# Mutating a minibinder against a lipocalin-like protein

The target was a lipocalin-like domain-containing protein from Bacteroidota.

Target sequence: MVDNSAEIQTIVNLAESGAWQITYFFDDPTDETNHFSGYQFLFNSNGTITASNSTSTVTGTWSVTDDSSSDDSSSDDDIDFNISFASPADFQELSDDWDILSRSNSKIELIDVSGGNGGTDYLTFEKL

Starting binder: GKKSYEDYSNKEIKKLAYRAVEEYVKNGITLEEFAKQNDIDDAALLEKLGMDFMKYLRKYRKRQ

Modelled complex:
Amino acid sequence: MVDNSAEIQTIVNLAESGAWQITYFFDDPTDETNHFSGYQFLFNSNGTITASNSTSTVTGTWSVTDDSSSDDSSSDDDIDFNISFASPADFQELSDDWDILSRSNSKIELIDVSGGNGGTDYLTFEKL
Amino acid sequence: GKKSYEDYSNKEIKKLAYRAVEEYVKNGITLEEFAKQNDIDDAALLEKLGMDFMKYLRKYRKRQ
Repeated sequence: MVDNSAEIQTIVNLAESGAWQITYFFDDPTDETNHFSGYQFLFNSNGTITASNSTSTVTGTWSVTDDSSSDDSSSDDDIDFNISFASPADFQELSDDWDILSRSNSKIELIDVSGGNGGTDYLTFEKL
Repeated sequence: GKKSYEDYSNKEIKKLAYRAVEEYVKNGITLEEFAKQNDIDDAALLEKLGMDFMKYLRKYRKRQ
């Protein structure tokens, strides 16, 4: 059994280390990146994610967890980057149990299987 | 040139697995057919791809 706790803490520390912008959001089959123009995102240690621009603030929740809900036979990349916004609708679309495609000190690329027709969703944060 | 498992980054392998799920769900293309169509015959790569494919397909099915 693979213990992901150190990697989870590394990802949490990265997310908490600054402010982020969305540079790519593909909600198959539509590129919806422009919905988030001007927003900066903070991943707060209290489990909230706040998105703000010059006029608005939207608050959701986030966490990084081991994906062990019903299947423990998984590989070393079995970590969920969870994001949940209840509203408004554009932010609700960001809600998912995202898989981590890649990460660096300034970039977090997320990927997930889309509901419905089985396409692929992408979400990328880049540090400001 | 013929590529082996170690020539692929983790990011590339993950993208292949997601693409394989998409082809299966949308077009009924099996993982075996997908591998053949993409010239994937390295045993280690096929094993990793198969594991990731099943994981992502299970996730898709939970959302249906």

Every structure and every verdict on binding here came from prediction, not measurement.

## The acidic loop and the neighbouring strands

Let's begin with Lys48Arg, in the binder's third helix, where the lysine formed a salt bridge with the target's Asp77. For predicted binding, this mutation was beneficial. Arginine kept the bridge, and farther along the helix the binder's Tyr60 gained contact with target Gly115. Perhaps the broader charged group let the helix settle differently. This became the best design so far.

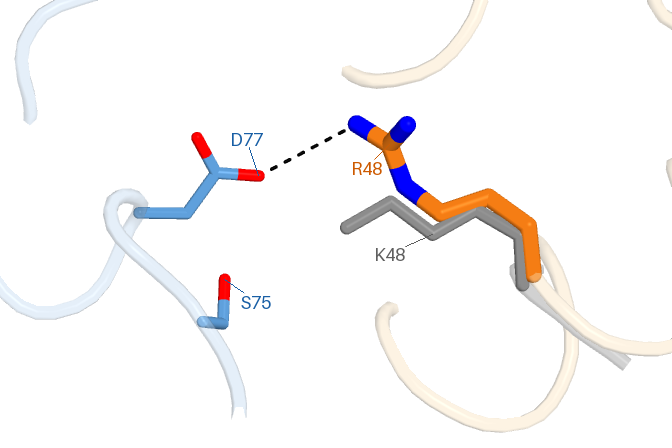
Lys48Arg is shown with the old side chain in gray, the new one in orange, and target Ser75 and Asp77 in blue. In every panel, a dashed line is a polar contact in that particular model; the text follows the consensus of the predictions, so the two can differ.

On that background came Tyr18Phe+Asp52Gln+Lys55Pro+Lys59Leu. Tyr18 had hydrogen-bonded to target Asp99, Asp52 had sat near target Asp77, and the lysines had paired with target Asp78 and Asp112. The change seemed to hurt badly in the prediction, and no reliable binding arrangement emerged. Lost polar contacts and a proline within a helix were both plausible causes.

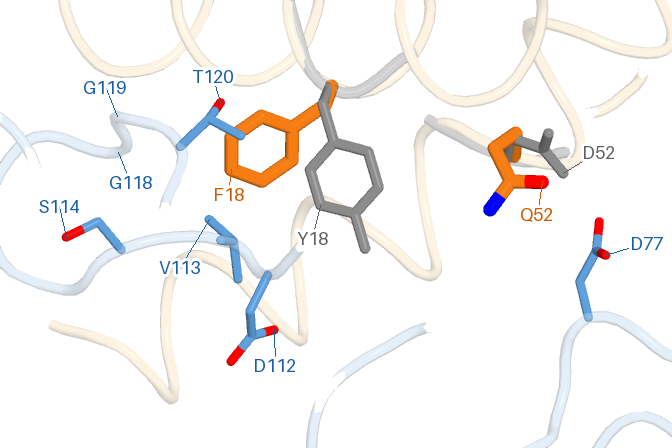
Tyr18Phe and Asp52Gln are overlaid on the earlier pose, near target Asp77, Val113 and Thr120.

Next was Tyr5Lys, in a binder loop with no lasting target contact. With it, the binder was expected to bind about as tightly. Lysine found no steady partner either, which probably explained the indifference, and the mutation was not kept.

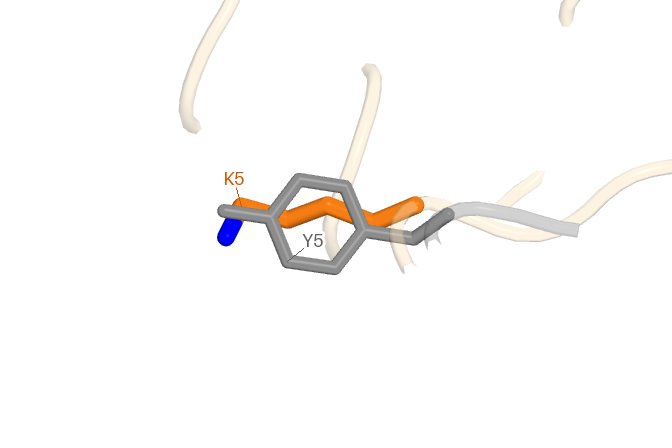
Tyr5Lys is shown with no target residue close enough to draw.

Now consider Lys11Leu+Val25Gln+Arg48Asn+Tyr56Asn. Lys11 had rested on target Leu101 and paired with Glu109, while Val25 had touched target Asn117 and Gly118. Arg48 had bridged to target Asp77, and Tyr56 had grazed target Asp99 and Val113. For modelled binding, the combination was very harmful. The binder could not be placed with confidence, possibly because two salt bridges had been removed together.

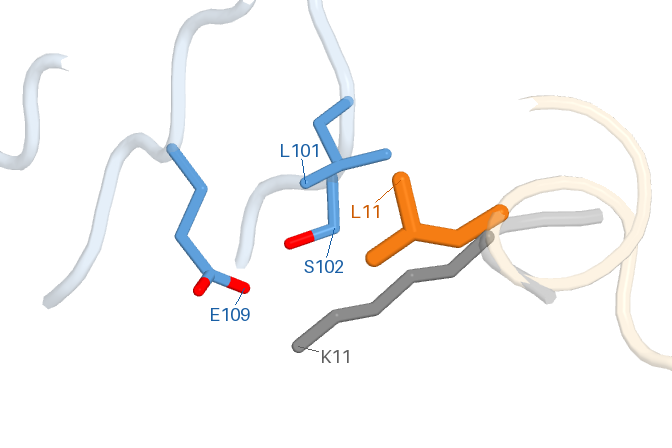
Lys11Leu is overlaid on the earlier pose, beside target Leu101, Ser102 and Glu109.

Lys11Asp+Lys26Val+Asp52Glu+Lys59Leu replaced lysines that had met the target's Glu109, Asn117 and Asp112, respectively, and lengthened the acid near its Asp77. This change appeared to hurt predicted binding greatly, leaving no dependable pose. Taking away three positive charges and adding a negative one probably suited this acidic surface poorly, although no single mutation could be blamed.

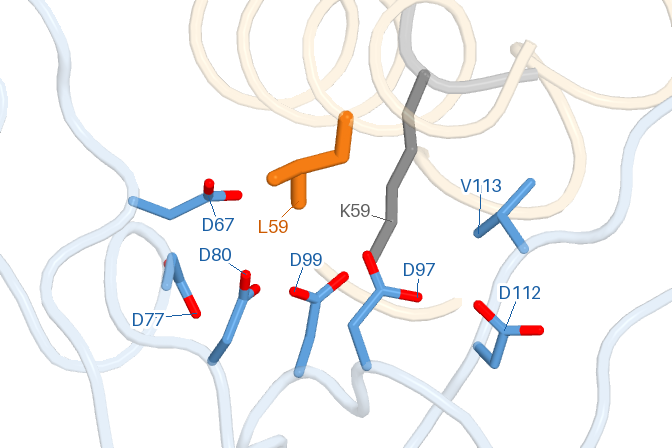
Lys59Leu is shown with target residues including Asp97, Asp99, Asp112 and Val113.

Then came Lys14Glu+Glu22Arg+Lys26Gly+Lys62Leu. Lys14 had bridged the target's Asp77 and Asp99, hydrogen-bonded to its Ile100 backbone and leaned on its Leu101. Glu22 and Lys26 had touched the target's glycine-rich loop, while Lys62 had no regular partner. This mutant was expected to bind far less tightly, and its placement was uncertain. An acid facing two aspartates at binder position 14 was a natural suspect, though it was not tested alone.

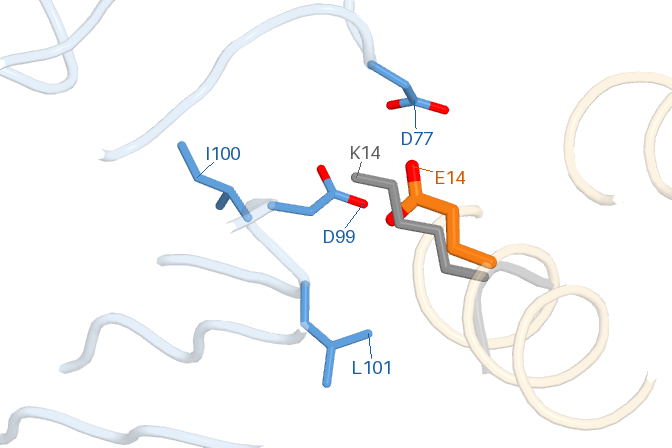
Lys14Glu is overlaid on the earlier pose, near target Asp77, Asp99, Ile100 and Leu101.

## Around the glycine-rich loop

The best design so far still carried only Lys48Arg when it received Val25Ile+Leu31Pro+Asp52Lys+Tyr60Trp. Val25 and Tyr60 had both lain against the target's glycine-rich loop, with Tyr60 hydrogen-bonded to the backbone of its Gly116. Asp52 had been near target Asp77, and Leu31 had made no steady target contact. For computed binding, the set was very harmful. No trustworthy pose remained to explain why, but a proline in the second helix may have disturbed the binder's fold.

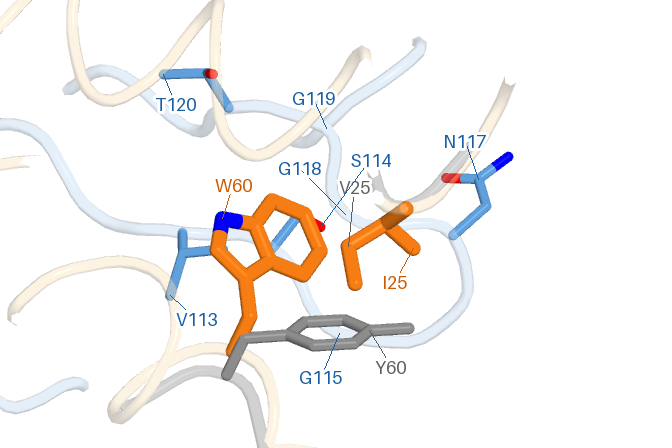
Tyr60Trp and Val25Ile are overlaid on the earlier pose, near target Val113, Asn117 and Gly118.

What about Asn10Gln+Tyr18Phe+Tyr60Phe+Arg63His? Asn10 had only brushed target Asp77, and the tyrosines had hydrogen-bonded to target Asp99 and Gly116. Arg63 had paired with the target's Asp96, Asp97 and Asp112 and bonded to its Val113 backbone. The change seemed to hurt modelled binding severely.

Both phenylalanines kept much of the packing but, lacking hydroxyls, lost the hydrogen bonds. His63 offered only a hydrogen bond to target Asp97, and the binder's Lys59 left target Val113 while gaining a bridge to Asp99. The lost polar contacts plausibly mattered, though their shares could not be separated.

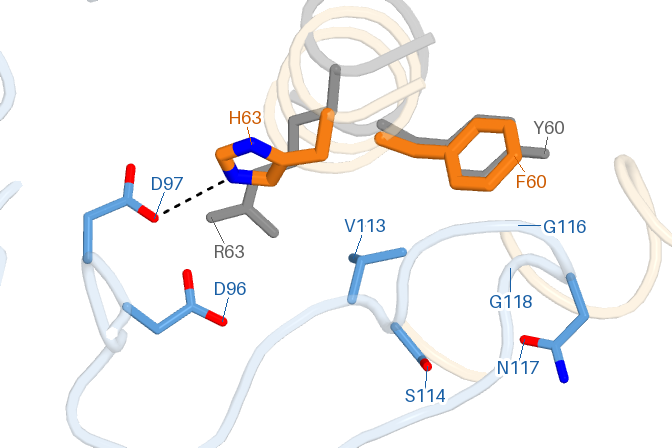
Tyr60Phe and Arg63His are shown near target Asp96, Asp97, Val113 and Gly116.

Tyr60Ser changed only the tyrosine that had covered the target's Val113, Gly115, Gly116 and Gly118. With it, the binder was expected to bind much less tightly. Serine reached only Val113, and the bond to Gly116 disappeared. The binder's Val25 and Lys59 also lost contacts, although its Lys26 gained a bridge to target Asp28. This loop apparently needed a large side chain lying across its exposed backbone.

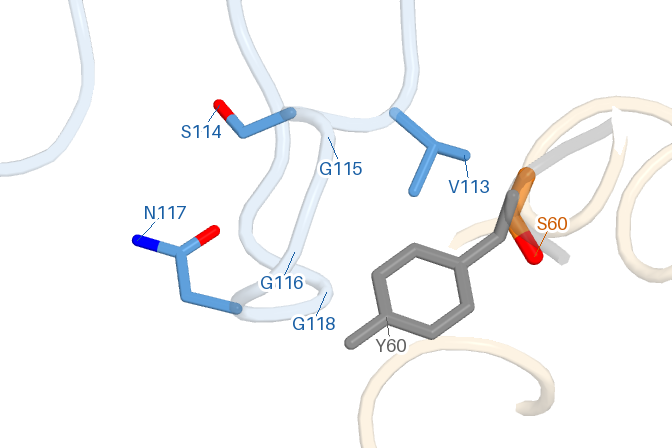
Tyr60Ser is shown beside the target stretch from Val113 to Gly118.

Glu22Lys reversed the charge of a first-helix residue resting against target Gly118 and Gly119. For predicted binding, it was very harmful. Yet lysine kept that packing and added a salt bridge to target Asp28, so the contacts did not explain the result.

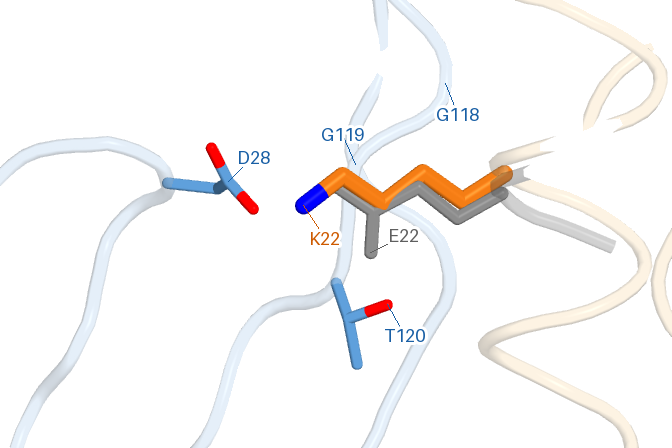
Glu22Lys is shown with target Asp28, Gly118, Gly119 and Thr120.

## The two helices facing the target

Back on the third helix, Lys55His replaced the partner of the target's Asp78. The change seemed to hurt greatly in the model, which gave no convincing pose. Histidine, shorter and mostly uncharged at neutral pH, probably could not sustain the salt bridge.

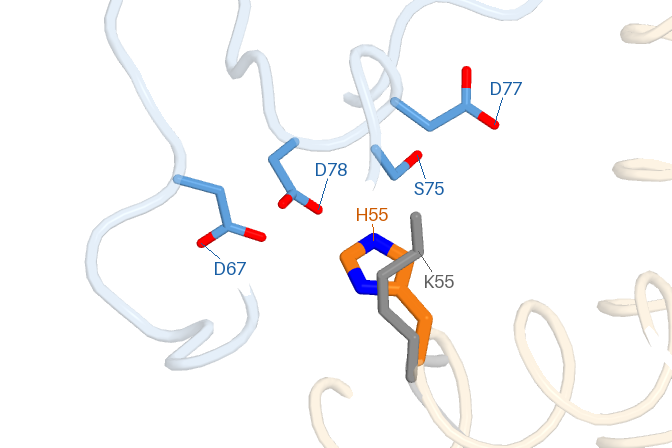
Lys55His is overlaid on the earlier pose, near target Asp67, Ser75, Asp77 and Asp78.

On the first helix, Tyr18Gln removed a ring that had lain on the target's Ile111, Asp112, Val113 and Thr120 while its hydroxyl bonded to Asp99. This mutant was expected to bind far less tightly. The binder took a different pose, with Gln18 hydrogen-bonded to the backbone of target Ser114 and Gly115. That shift suggested the tyrosine had anchored the helix on the strands in a way flexible glutamine could not.

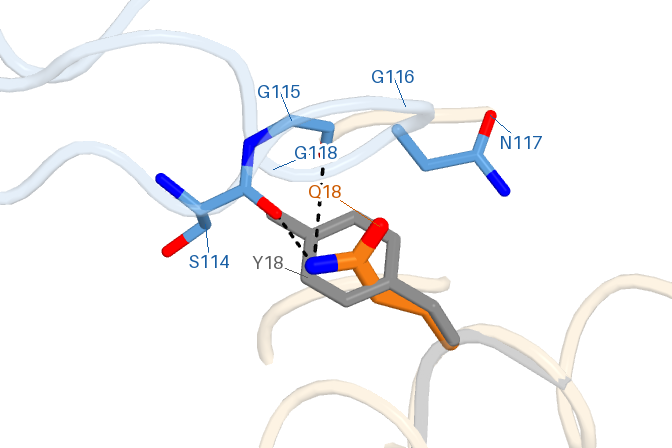
Tyr18Gln is shown near target Ser114 and Gly115, with the old binder overlaid on the new pose.

Tyr56Trp enlarged a residue that had made only glancing contact with target Asp99 and Val113. For computed binding, it was very harmful, and the binder's position became uncertain. Those light contacts explained little, though the bulkier ring may have crowded its neighbours.

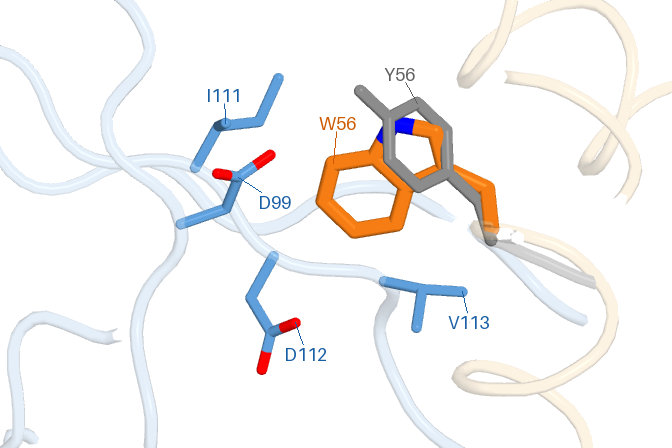
Tyr56Trp is overlaid on the earlier pose, near target Asp99, Ile111, Asp112 and Val113.

Lys11Leu+Lys14Gln+Tyr18Phe+Tyr56Val altered the lysine paired with target Glu109 and three binder residues around target Asp99. The change appeared to hurt predicted binding badly, with no clear arrangement of the complex. Stripping charges and hydroxyls from around those acids was a likely reason, shared in unknown proportions among the mutations.

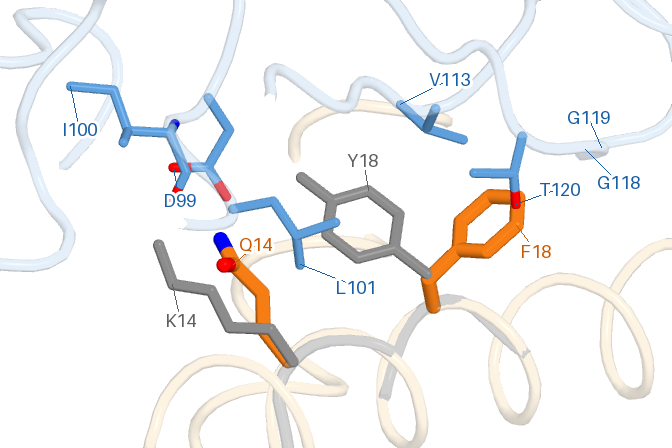
Tyr18Phe and Lys14Gln are overlaid on the earlier pose, near target Asp99, Ile100, Leu101 and Val113.

In Tyr18Phe+Glu22Gln+Lys55Thr+Tyr60Phe, the tyrosines had bonded to target Asp99 and Gly116, Glu22 had touched the glycine-rich loop, and Lys55 had paired with target Asp78. With these mutations, the binder was expected to bind much less tightly. Its pose was unreliable. Both rings remained, so the missing hydroxyls or the altered charges may have been responsible.

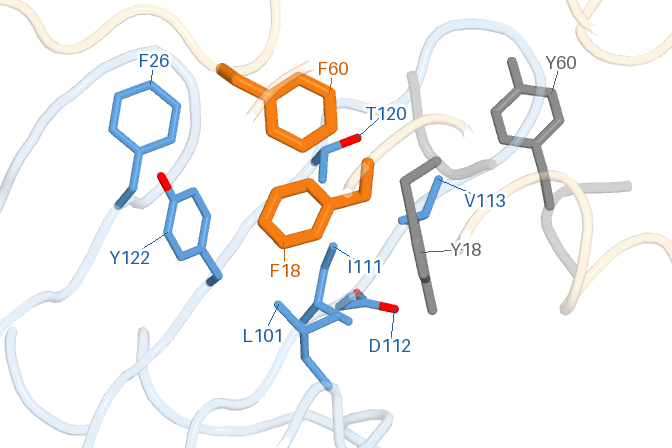
Tyr18Phe and Tyr60Phe are shown with target residues including Leu101, Ile111, Val113 and Tyr122.

Lys15Ala shortened a side chain whose only partner had been the target's Leu101. For modelled binding, this was very harmful, and no well-defined pose emerged. Lysine's hydrocarbon stem had probably covered the leucine in a way that alanine's methyl group could not.

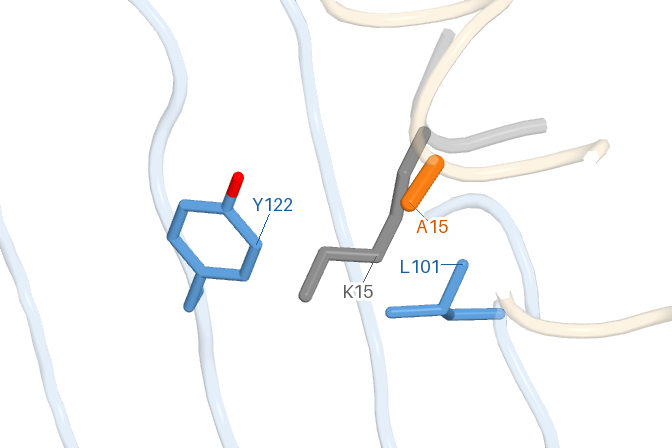
Lys15Ala is shown with target Leu101 and Tyr122.

Still on the Lys48Arg background came Lys15Glu+Val25Ile+Tyr60Trp+Arg63Met. Lys15 had leaned on target Leu101, Val25 and Tyr60 had met the glycine-rich loop, and Arg63 had bridged target Asp96, Asp97 and Asp112. In the prediction, the change seemed to help, and all four mutations were kept.

Glu15 still lay against target Leu101, suggesting that reach mattered more than charge there. Ile25 touched target Gly118. Trp60 covered target Val113, Gly116 and Gly118 and preserved the Gly116 backbone bond, consistent with tryptophan's ability to donate a hydrogen bond. Met63 gave up arginine's polar contacts to rest on target Val113, and the binder's Lys59 added packing against target Asp112. Better nonpolar coverage may have outweighed the lost bridges, but no one mutation could take the credit.

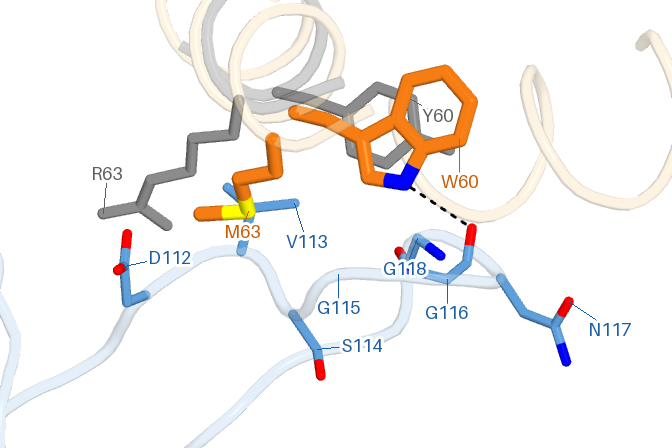
Tyr60Trp and Arg63Met are shown beside the target stretch from Asp112 to Gly118.

## The whole interface

The best design overall carried Lys15Glu+Val25Ile+Lys48Arg+Tyr60Trp+Arg63Met. Its predicted binding was far better than the starting binder's, and its interface was modelled with confidence, although Arg48 no longer made a steady contact in it.

Final sequence: GKKSYEDYSNKEIKELAYRAVEEYIKNGITLEEFAKQNDIDDAALLERLGMDFMKYLRKWRKMQ

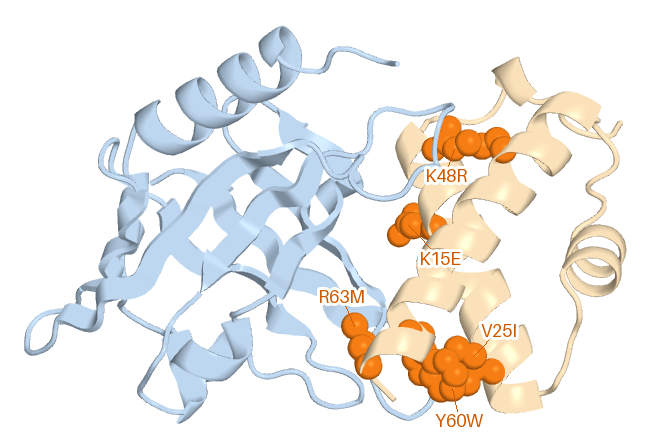
The final complex is shown with the target in pale blue, the binder in pale orange and the mutated side chains as orange spheres.

So what did this target want? The predictions favored two aromatic anchors that could also donate hydrogen bonds: tyrosine at binder position 18, reaching target Asp99, and tryptophan or tyrosine at 60, reaching target Gly116. Around them, they favored lysines at 11, 14, 55 and 59, facing the target's Glu109, Asp99, Asp78 and Asp112, though only Lys55 was tested alone.

They also favored a side chain at binder position 15 long enough to cover target Leu101, and keeping the binder's Glu22 and Tyr56. Isoleucine at 25 and methionine at 63 suited the glycine-rich loop and its neighbouring strand, at least in combination. The changes to avoid were shrinking the anchors, enlarging position 56 and reversing the charge at 22. Less certainly, the predictions also argued against removing the anchors' hydrogen-bond donors, stripping away the acid-facing lysines and putting proline into a helix.